Q: The target is an HNH nuclease from Micrococcales, possibly just one domain of it: MASDPRRANSTKRDRLKRRVWREENVCHLCGQWVDKRLPRYLPGSPTLDELVPISFGGSPFERENVRLCHFWCNRVRGTSPVSMARERLTNPPPRFGADGQRISTELEPVSSRSWLG

The starting design is a 93-residue minibinder: SKLLERLDELRRKYERLAAEAIKSGKTRRESYEARVRLFEAFGEEVYKVMEEMIKDFIKRNGVDPDSKEGRALTDELLSSASPDDVKRLYRRN

Backbone model:
Amino acid sequence: MASDPRRANSTKRDRLKRRVWREENVCHLCGQWVDKRLPRYLPGSPTLDELVPISFGGSPFERENVRLCHFWCNRVRGTSPVSMARERLTNPPPRFGADGQRISTELEPVSSRSWLG
Amino acid sequence: SKLLERLDELRRKYERLAAEAIKSGKTRRESYEARVRLFEAFGEEVYKVMEEMIKDFIKRNGVDPDSKEGRALTDELLSSASPDDVKRLYRRN
């Protein structure tokens, strides 16, 4: 079983990314500018975020279901509703340096990975 | 396991309503807008059940859910765990 349906059609996902990168400039969750020149997987790096999460049947390939997002903000959101994620990500929004790292750590999570095992 | 049954019931109801929302839109955009509204409305109910399950889990593991540390841990788990993850935590001792 594929663990990540986004990988099921990488060409379609890439076209979608190019379109979103062209059309959007701010993270739809925190409202801050996204530096599209950053390499993947840094906290400030661009990524796609699904309005209806895949686990709730949303498509990772439909323009209507994806928005530009920082990688960090996408991780903070998880599968929560956009409205709930925005409450956490706009008071105050995260800040990212030119190197793509977070500048402020006031929203430091307790490590949940040891609990999720 | 009232919480487990409630979570499963909410998931099944959401799935039925989402299928109906897909059929109701005249365009792909309208269909997705309806699905987003449904997820936003239903997601709060799902999250509340998940929150209760998480608070029970951390309490059983020695963390007071009403402490600053308990609230922070609950929020972190809510943001990082899927509903299936929360079910696994809840079933654990």
């Amino acid at each position: 079983m594929a663990s990540d349906p986004r990988r099921a059609n990488s060409t379609k996902r890439d076209r979608l990314k190019r379109r979103v990168w062209r059309e959007e400039n701010v993270c739809h969750l925190c409202g801050q500018w996204v530096d599209k020149r950053l390499p993947r997987y840094l906290p400030g790096s661009p990524t796609l975020d699904e309005l209806v999460p895949i686990s709730f049947g949303g498509s990772p390939f439909e323009r209507e279901n994806v928005r530009l997002c920082h990688f960090w903000c996408n991780r903070v959101r998880g599968t929560s509703p956009v409205s709930m994620a925005r409450e956490r990500l706009t008071n105050p929004p995260p800040r990212f340096g030119a190197d793509g790292q977070r500048i402020s750590t006031e929203l430091e999570p307790v490590s949940s990975r040891s609990w999720l095992g | 396991s009232k919480l487990l049954e409630r979570l499963d019931e909410l998931r099944r109801k959401y799935e039925r309503l989402a299928a109906e929302a897909i059929k109701s839109g005249k365009t792909r955009r309208e269909s997705y807008e309806a699905r987003v509204r449904l997820f936003e409305a239903f997601g709060e109910e799902v999250y509340k059940v998940m929150e209760e399950m998480i608070k029970d889990f951390i309490k059983r593991n020695g963390v007071d859910p009403d402490s600053k540390e308990g609230r922070a841990l609950t929020d972190e788990l809510l943001s990082s765990a899927s509903p299936d993850d929360v079910k696994r935590l809840y079933r654990r001792n």

Where do they meet?

A: The target offers a loop from Leu51 to Gly58, a polar patch at Glu62, Glu64 and Asn65, and a stretch from Asn74 to Arg88. The binder's helix 2 lies across this surface, while helix 3 reaches the target's tail near Trp115. All structures and outcomes here are computed predictions, plausible but never measured. Each round mutates the binder and compares it with the reference, the best design so far.

Q: How does Y14K, S79W, S80H fare against the starting design?

A: It is predicted to fare far worse. In the reference, Tyr14 on helix 1 rests against the target's Phe56, while on helix 3 Ser79 meets the target's Val76 and Ser80 hydrogen-bonds to its Ser112. The variant has no reliable placement. Losing an aromatic contact or crowding helix 3 could be responsible.

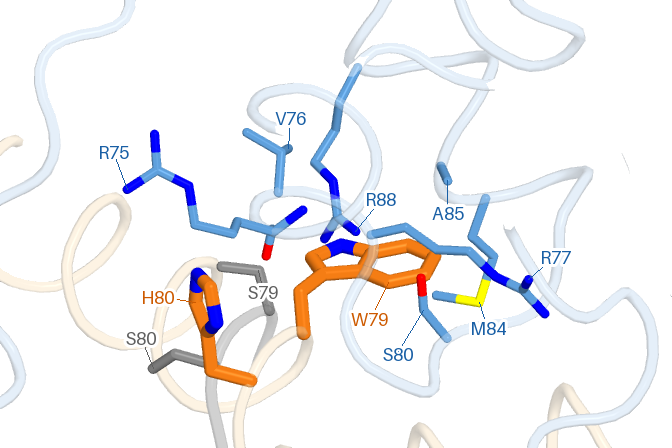
S79W and S80H laid onto the earlier pose near target Arg75, Val76 and Arg88, with old side chains gray, new ones orange and target residues blue. Dashes in these pictures mark polar contacts in a single prediction; only those that persist from model to model count as bonds in the text.

Q: Evaluate N61Q, A81L, D85E: better, worse or equivalent?

A: Equivalent, as modelled. Gln61 keeps Asn61's contact with the target's Trp115, and Glu85 finds no lasting partner. The larger Leu81, in a binder loop, settles against the target's Leu116, but the binder's Leu77 and Leu89 let go of it, so gains and losses may cancel. The reference stays.

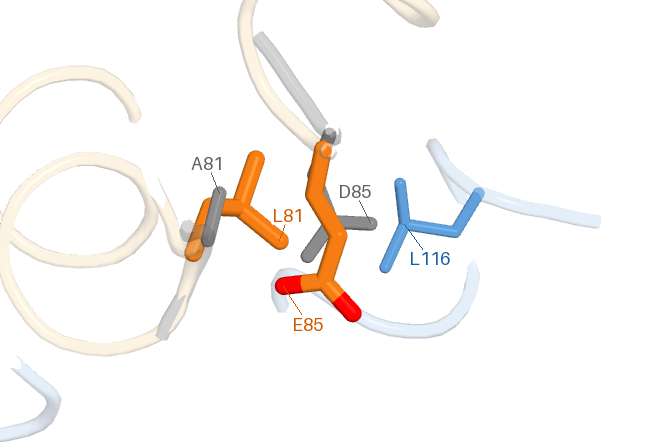
A81L and D85E beside target Leu116.

Q: Claim: Y32L with N61Y binds better than the reference. Agree or disagree?

A: Agree, it is predicted to bind better, and it becomes the reference. On helix 2, Leu32 stays against the target's Glu64 and Asn65 but gives up tyrosine's contact with Glu62 and hydrogen bond to the Ser59 backbone. A salt bridge from binder Arg28 to target Glu62 gives way to one from binder Arg29 to target Glu64. Tyr61 offers the target's Trp115 an aromatic ring. Either mutation could supply the gain.

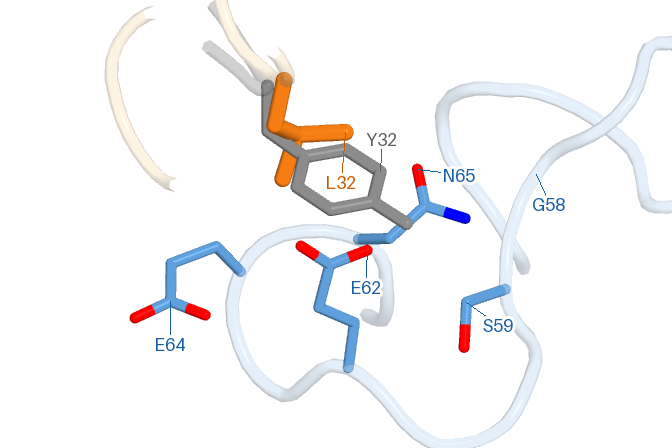
Y32L near target Ser59, Glu62, Glu64 and Asn65.

Q: Do F39L and E40A favour binding or disfavour it?

A: The prediction strongly disfavours them, and no dependable pose emerges. Both sit mid-helix 2. Phe39 nestles among the target's Val52, Pro53, Phe56, Ser80 and Pro81, and Glu40 hydrogen-bonds to its Ser83 and the backbone of Val82 and Ser83. Leucine probably underfills that hollow, and alanine cannot make those bonds.

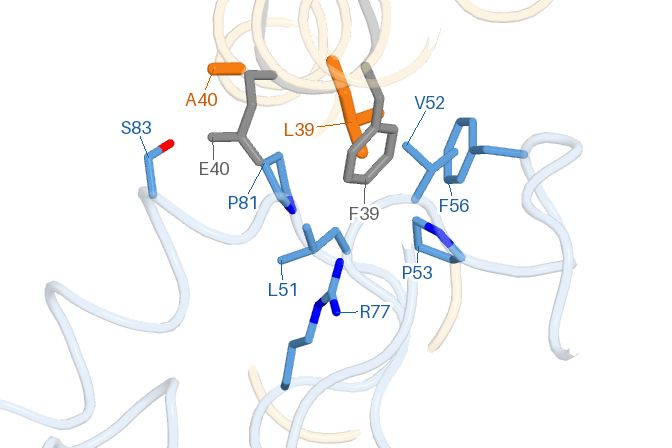
F39L and E40A near target Val52, Pro53, Phe56, Pro81 and Ser83.

Q: How does E40F, V63F, S79D compare with the reference?

A: Far worse in the prediction, with no clear docking. Val63, in a binder loop, has no regular partner, and Ser79 hydrogen-bonds to the backbone of the target's Arg75. Phenylalanine cannot replace Glu40's hydrogen bonds, which makes E40F a likely culprit, though it is not isolated.

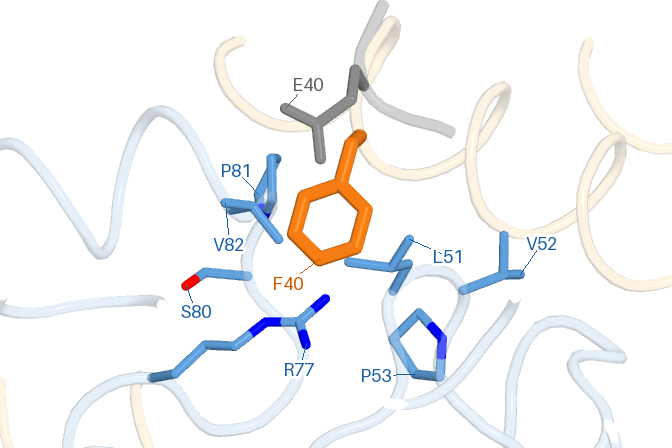
E40F laid onto the earlier pose near target Ser80, Pro81 and Val82.

Q: Is L32V with E44Y better, worse or equivalent?

A: The model finds it equivalent, so neither is kept. Val32 touches the target's Glu64 and Asn65 as leucine does, although the binder's Arg29 loses its salt bridge. Further along helix 2, Tyr44 takes over glutamate's contact with the target's Met84.

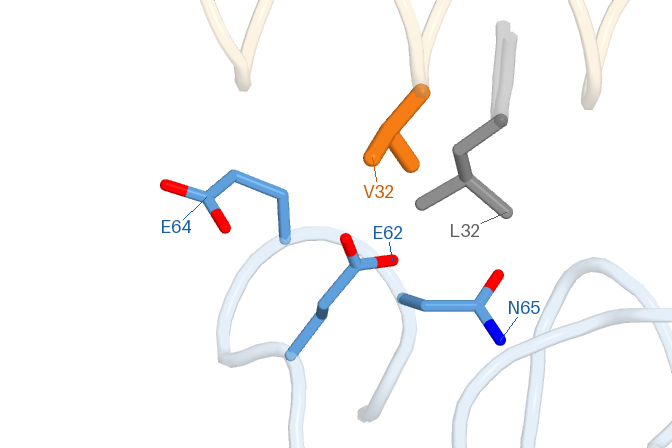
L32V facing target Glu62, Glu64 and Asn65.

Q: Claim: E44Y alone improves on the reference. Do you agree?

A: No, it is predicted to bind worse. Tyr44 still meets the target's Met84, and the binder's Lys68 gains a contact with target Leu107, so the contacts don't explain the decline. Val32 may have offset this cost in the previous round.

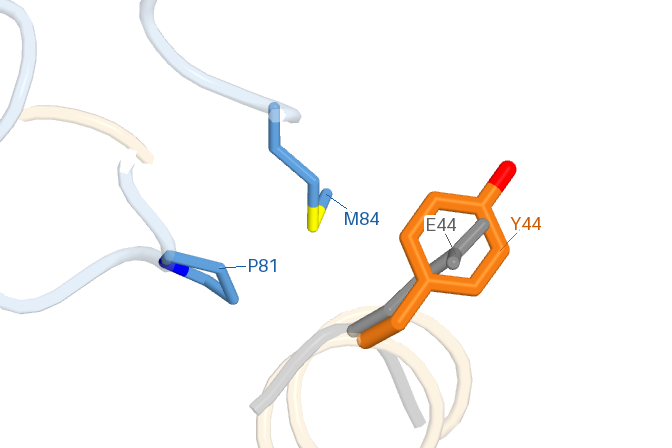
E44Y beside target Pro81 and Met84.

Q: Are G43K and Y47F favourable or unfavourable?

A: Very unfavourable, by prediction, and the binder's position becomes uncertain. Both lie on helix 2. Gly43 just grazes the target's Pro81, where a long lysine may not fit. Tyr47 lies against the target's Ser80 and Met84 and hydrogen-bonds to its Arg88, presumably through the hydroxyl that phenylalanine lacks.

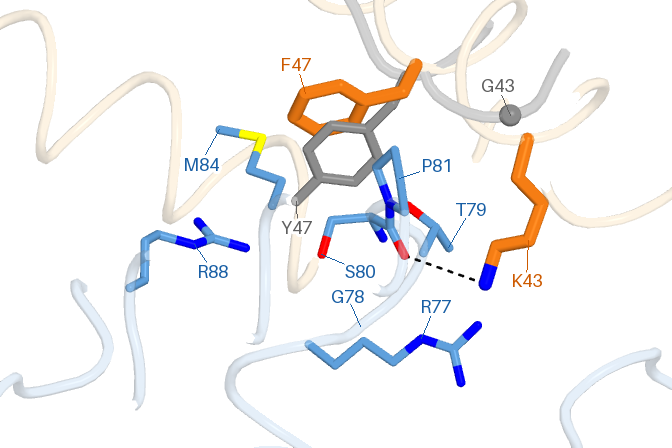
G43K and Y47F near target Ser80, Pro81, Met84 and Arg88.

Q: How does R11W, L32S, S79Y fare?

A: It is predicted to fare better, and all three are carried forward. On helix 1, Trp11 replaces an arginine with no consistent partner and joins the binder's aromatic rings around target Phe56. Ser32 only brushes the target's Glu64 and Asn65. Tyr79 trades serine's backbone bond to target Arg75 for a hydrogen bond to Asn74, and leans on Arg75. Covering Phe56 more fully plausibly helps, but the credit can't be divided.

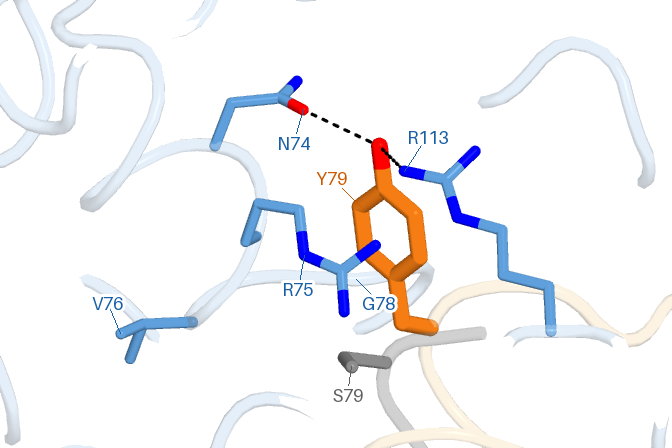
S79Y near target Asn74, Arg75 and Val76.

Q: Evaluate Y79S with D85E.

A: Equivalent, as computed, so the reference stands. Ser79 loses the hydrogen bond to target Asn74 and only skims Arg75 and its neighbours, while position 85 on helix 4 stays unengaged. Tyr79's contacts therefore seem dispensable here, pointing to positions 11 or 32 for the previous gain.

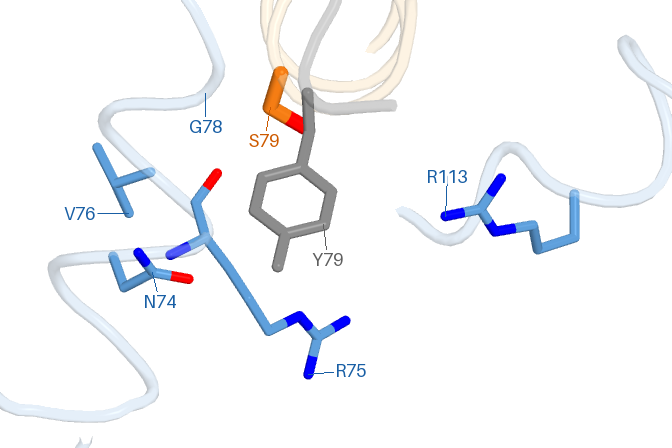
Y79S near target Asn74, Arg75 and Gly78.

Q: Claim: F39R, R71K, Y79S is the better binder. Agree?

A: Disagree; predicted binding is far worse, with no convincing pose. Arg71 on helix 3 has no stable target contact, and Y79S has just been tolerated. Suspicion falls on Arg39, which would put a charge in the largely nonpolar hollow around target Pro53 and Phe56.

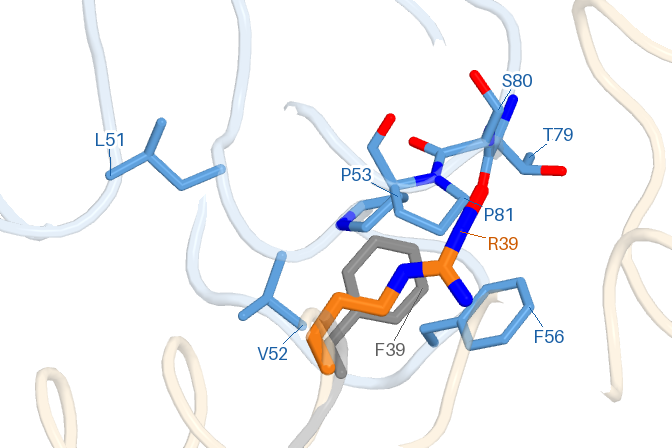
F39R among target Val52, Pro53, Phe56 and Pro81.

Q: Do E76T, Y79W and A81G help or hinder binding?

A: They are expected to hinder it, and are dropped. On helix 3, Thr76 touches the target's Val110, abandoning glutamate's contact with Ser111 and hydrogen bond to the Ser112 backbone. Trp79 leaves target Asn74 and Arg75 for Arg88, and Gly81 nearly loses alanine's contact with target Leu116. Together they may loosen this edge of the interface.

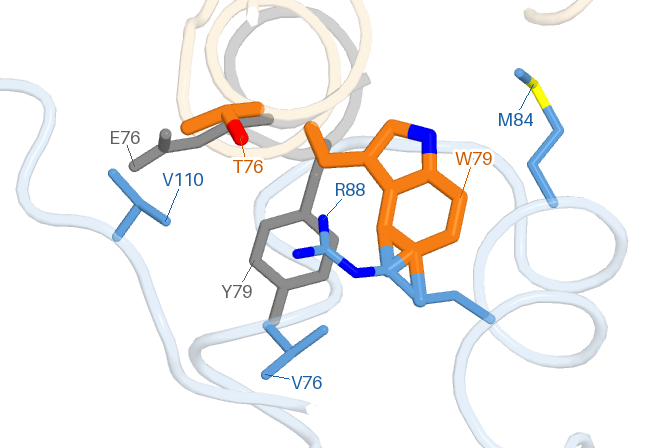
E76T and Y79W near target Val76, Arg88 and Val110, with the old binder laid onto the new pose.

Q: How does F39W with E44M compare?

A: It fares far worse in the model. Trp39 keeps the target's Val52, Pro53 and Phe56 but loses Ser80 and Pro81, while Met44 keeps target Met84 and adds Pro81. The larger ring may fit too poorly to bridge both sides of the hollow, though Met44 could share the blame.

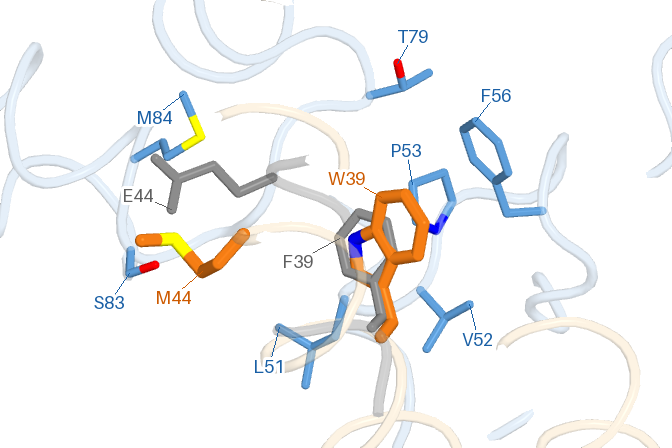
F39W and E44M near target Val52, Pro53, Phe56 and Met84.

Q: Is L73F better, worse or equivalent?

A: Better, as predicted, and it becomes the reference. Leu73 on helix 3 touches the target's Trp115, yet Phe73 has no persistent target contact. Instead, the binder's Leu78 gains a backbone-to-backbone hydrogen bond with target Thr79. The benefit may be indirect, through how helix 3 settles.

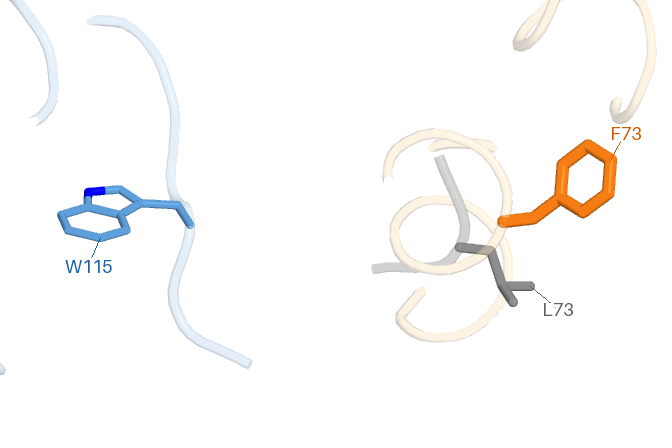
L73F with target Trp115.

Q: Claim: R6E, S32F, Y79S beats the reference. Agree or disagree?

A: Disagree; it is modelled to bind far worse. Position 6 on helix 1 has no regular target contact either way. Phe32 touches the target's Glu64 and Asn65 but loses the hydrogen bond Ser32 now makes to Glu62, and the binder's Val36 parts from target Leu51. Ser79 again gives up target Asn74. A bulky ring at the polar patch is a plausible cause, though untested alone.

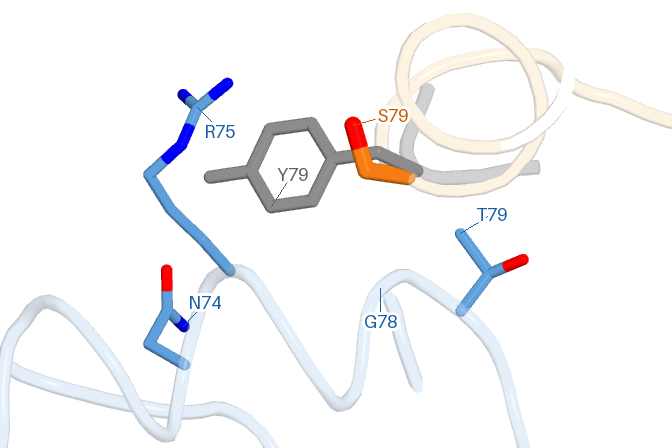
Y79S near target Asn74, Arg75, Gly78 and Thr79.

Q: Does F39R by itself favour binding or disfavour it?

A: It heavily disfavours predicted binding, leaving no trustworthy pose. Replacing Phe39, which spans the target's Pro53 and Pro81 loops, is enough on its own. Burying arginine's charge there is probably costly.

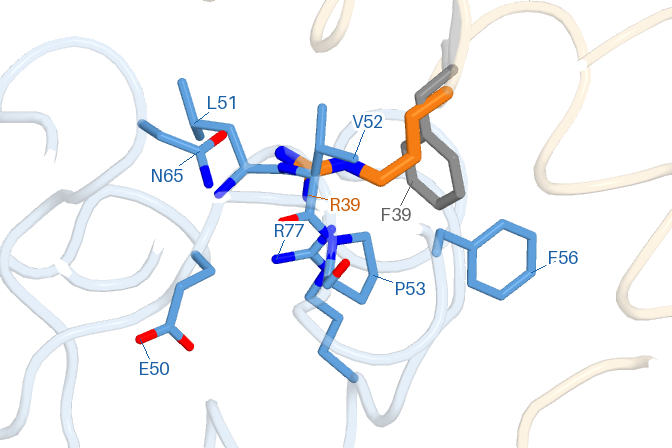
F39R laid onto the earlier pose near target Val52, Pro53, Phe56 and Arg77.

Q: How does E44W fare?

A: Far worse, the model predicts. Trp44 extends beyond the target's Met84 to Pro81 and Glu87 and hydrogen-bonds to Ser83. But the binder shifts, breaking Leu78's bonds to target Thr79 and Glu76's salt bridge to target Arg75. The big ring seems to gain local contact at the expense of the overall fit.

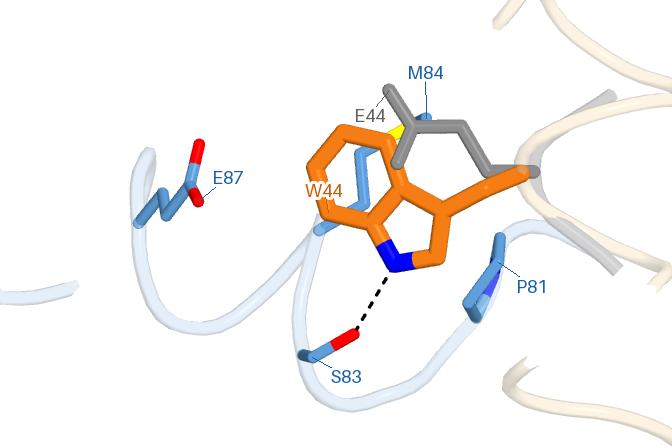
E44W against target Pro81, Ser83, Met84 and Glu87.

Q: Evaluate E76D.

A: Equivalent in the prediction, so it is not kept. The shorter Asp76 preserves the salt bridge to target Arg75, suggesting that either acid reaches. A new bridge from binder Arg28 to target Glu64 brings no evident benefit.

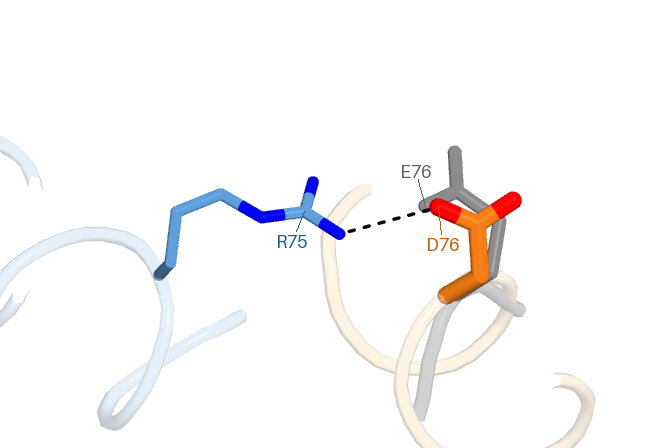
E76D facing target Arg75.

Q: Which design is best overall?

A: The one reached with L73F, carrying R11W, Y32S, N61Y, L73F and S79Y relative to the start: SKLLERLDELWRKYERLAAEAIKSGKTRRESSEARVRLFEAFGEEVYKVMEEMIKDFIKRYGVDPDSKEGRAFTDELLYSASPDDVKRLYRRN

It is predicted to bind far better than the starting design, with a confidently modelled interface.

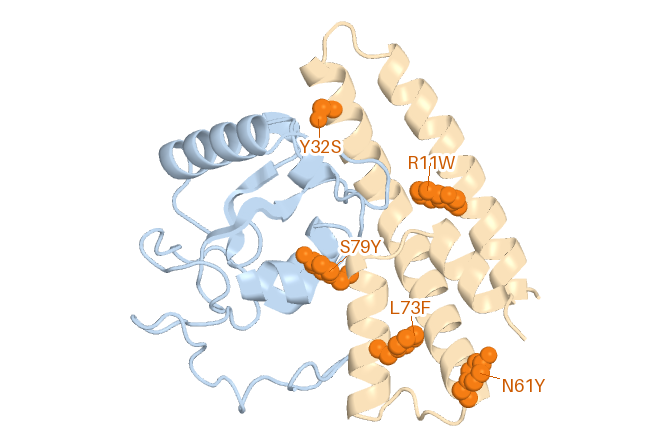
The whole final complex, with the target pale blue, the binder pale orange and side chains that differ from the start as orange spheres.

Q: What does this target want from a binder?

A: The predictions favour an interface centred on helix 2. Keep Phe39 between the target's Pro53 and Pro81 loops, and Glu40 bonded to the backbone of its Val82 and Ser83. They favour aromatic Trp11 and Tyr14 around target Phe56, a small residue such as serine at 32, and Gly43, Glu44 and Tyr47 near target Pro81 and Met84, though many of these are tested only in combination.

On helix 3, they favour Phe73, apparently for indirect reasons, and accept either acid at 76 opposite target Arg75. Tyr79 may be optional. Avoid arginine at 39 and large aromatics at 44, and be wary of any other change at 39 or 40. Extra contacts are not expected to help if they unseat the binder.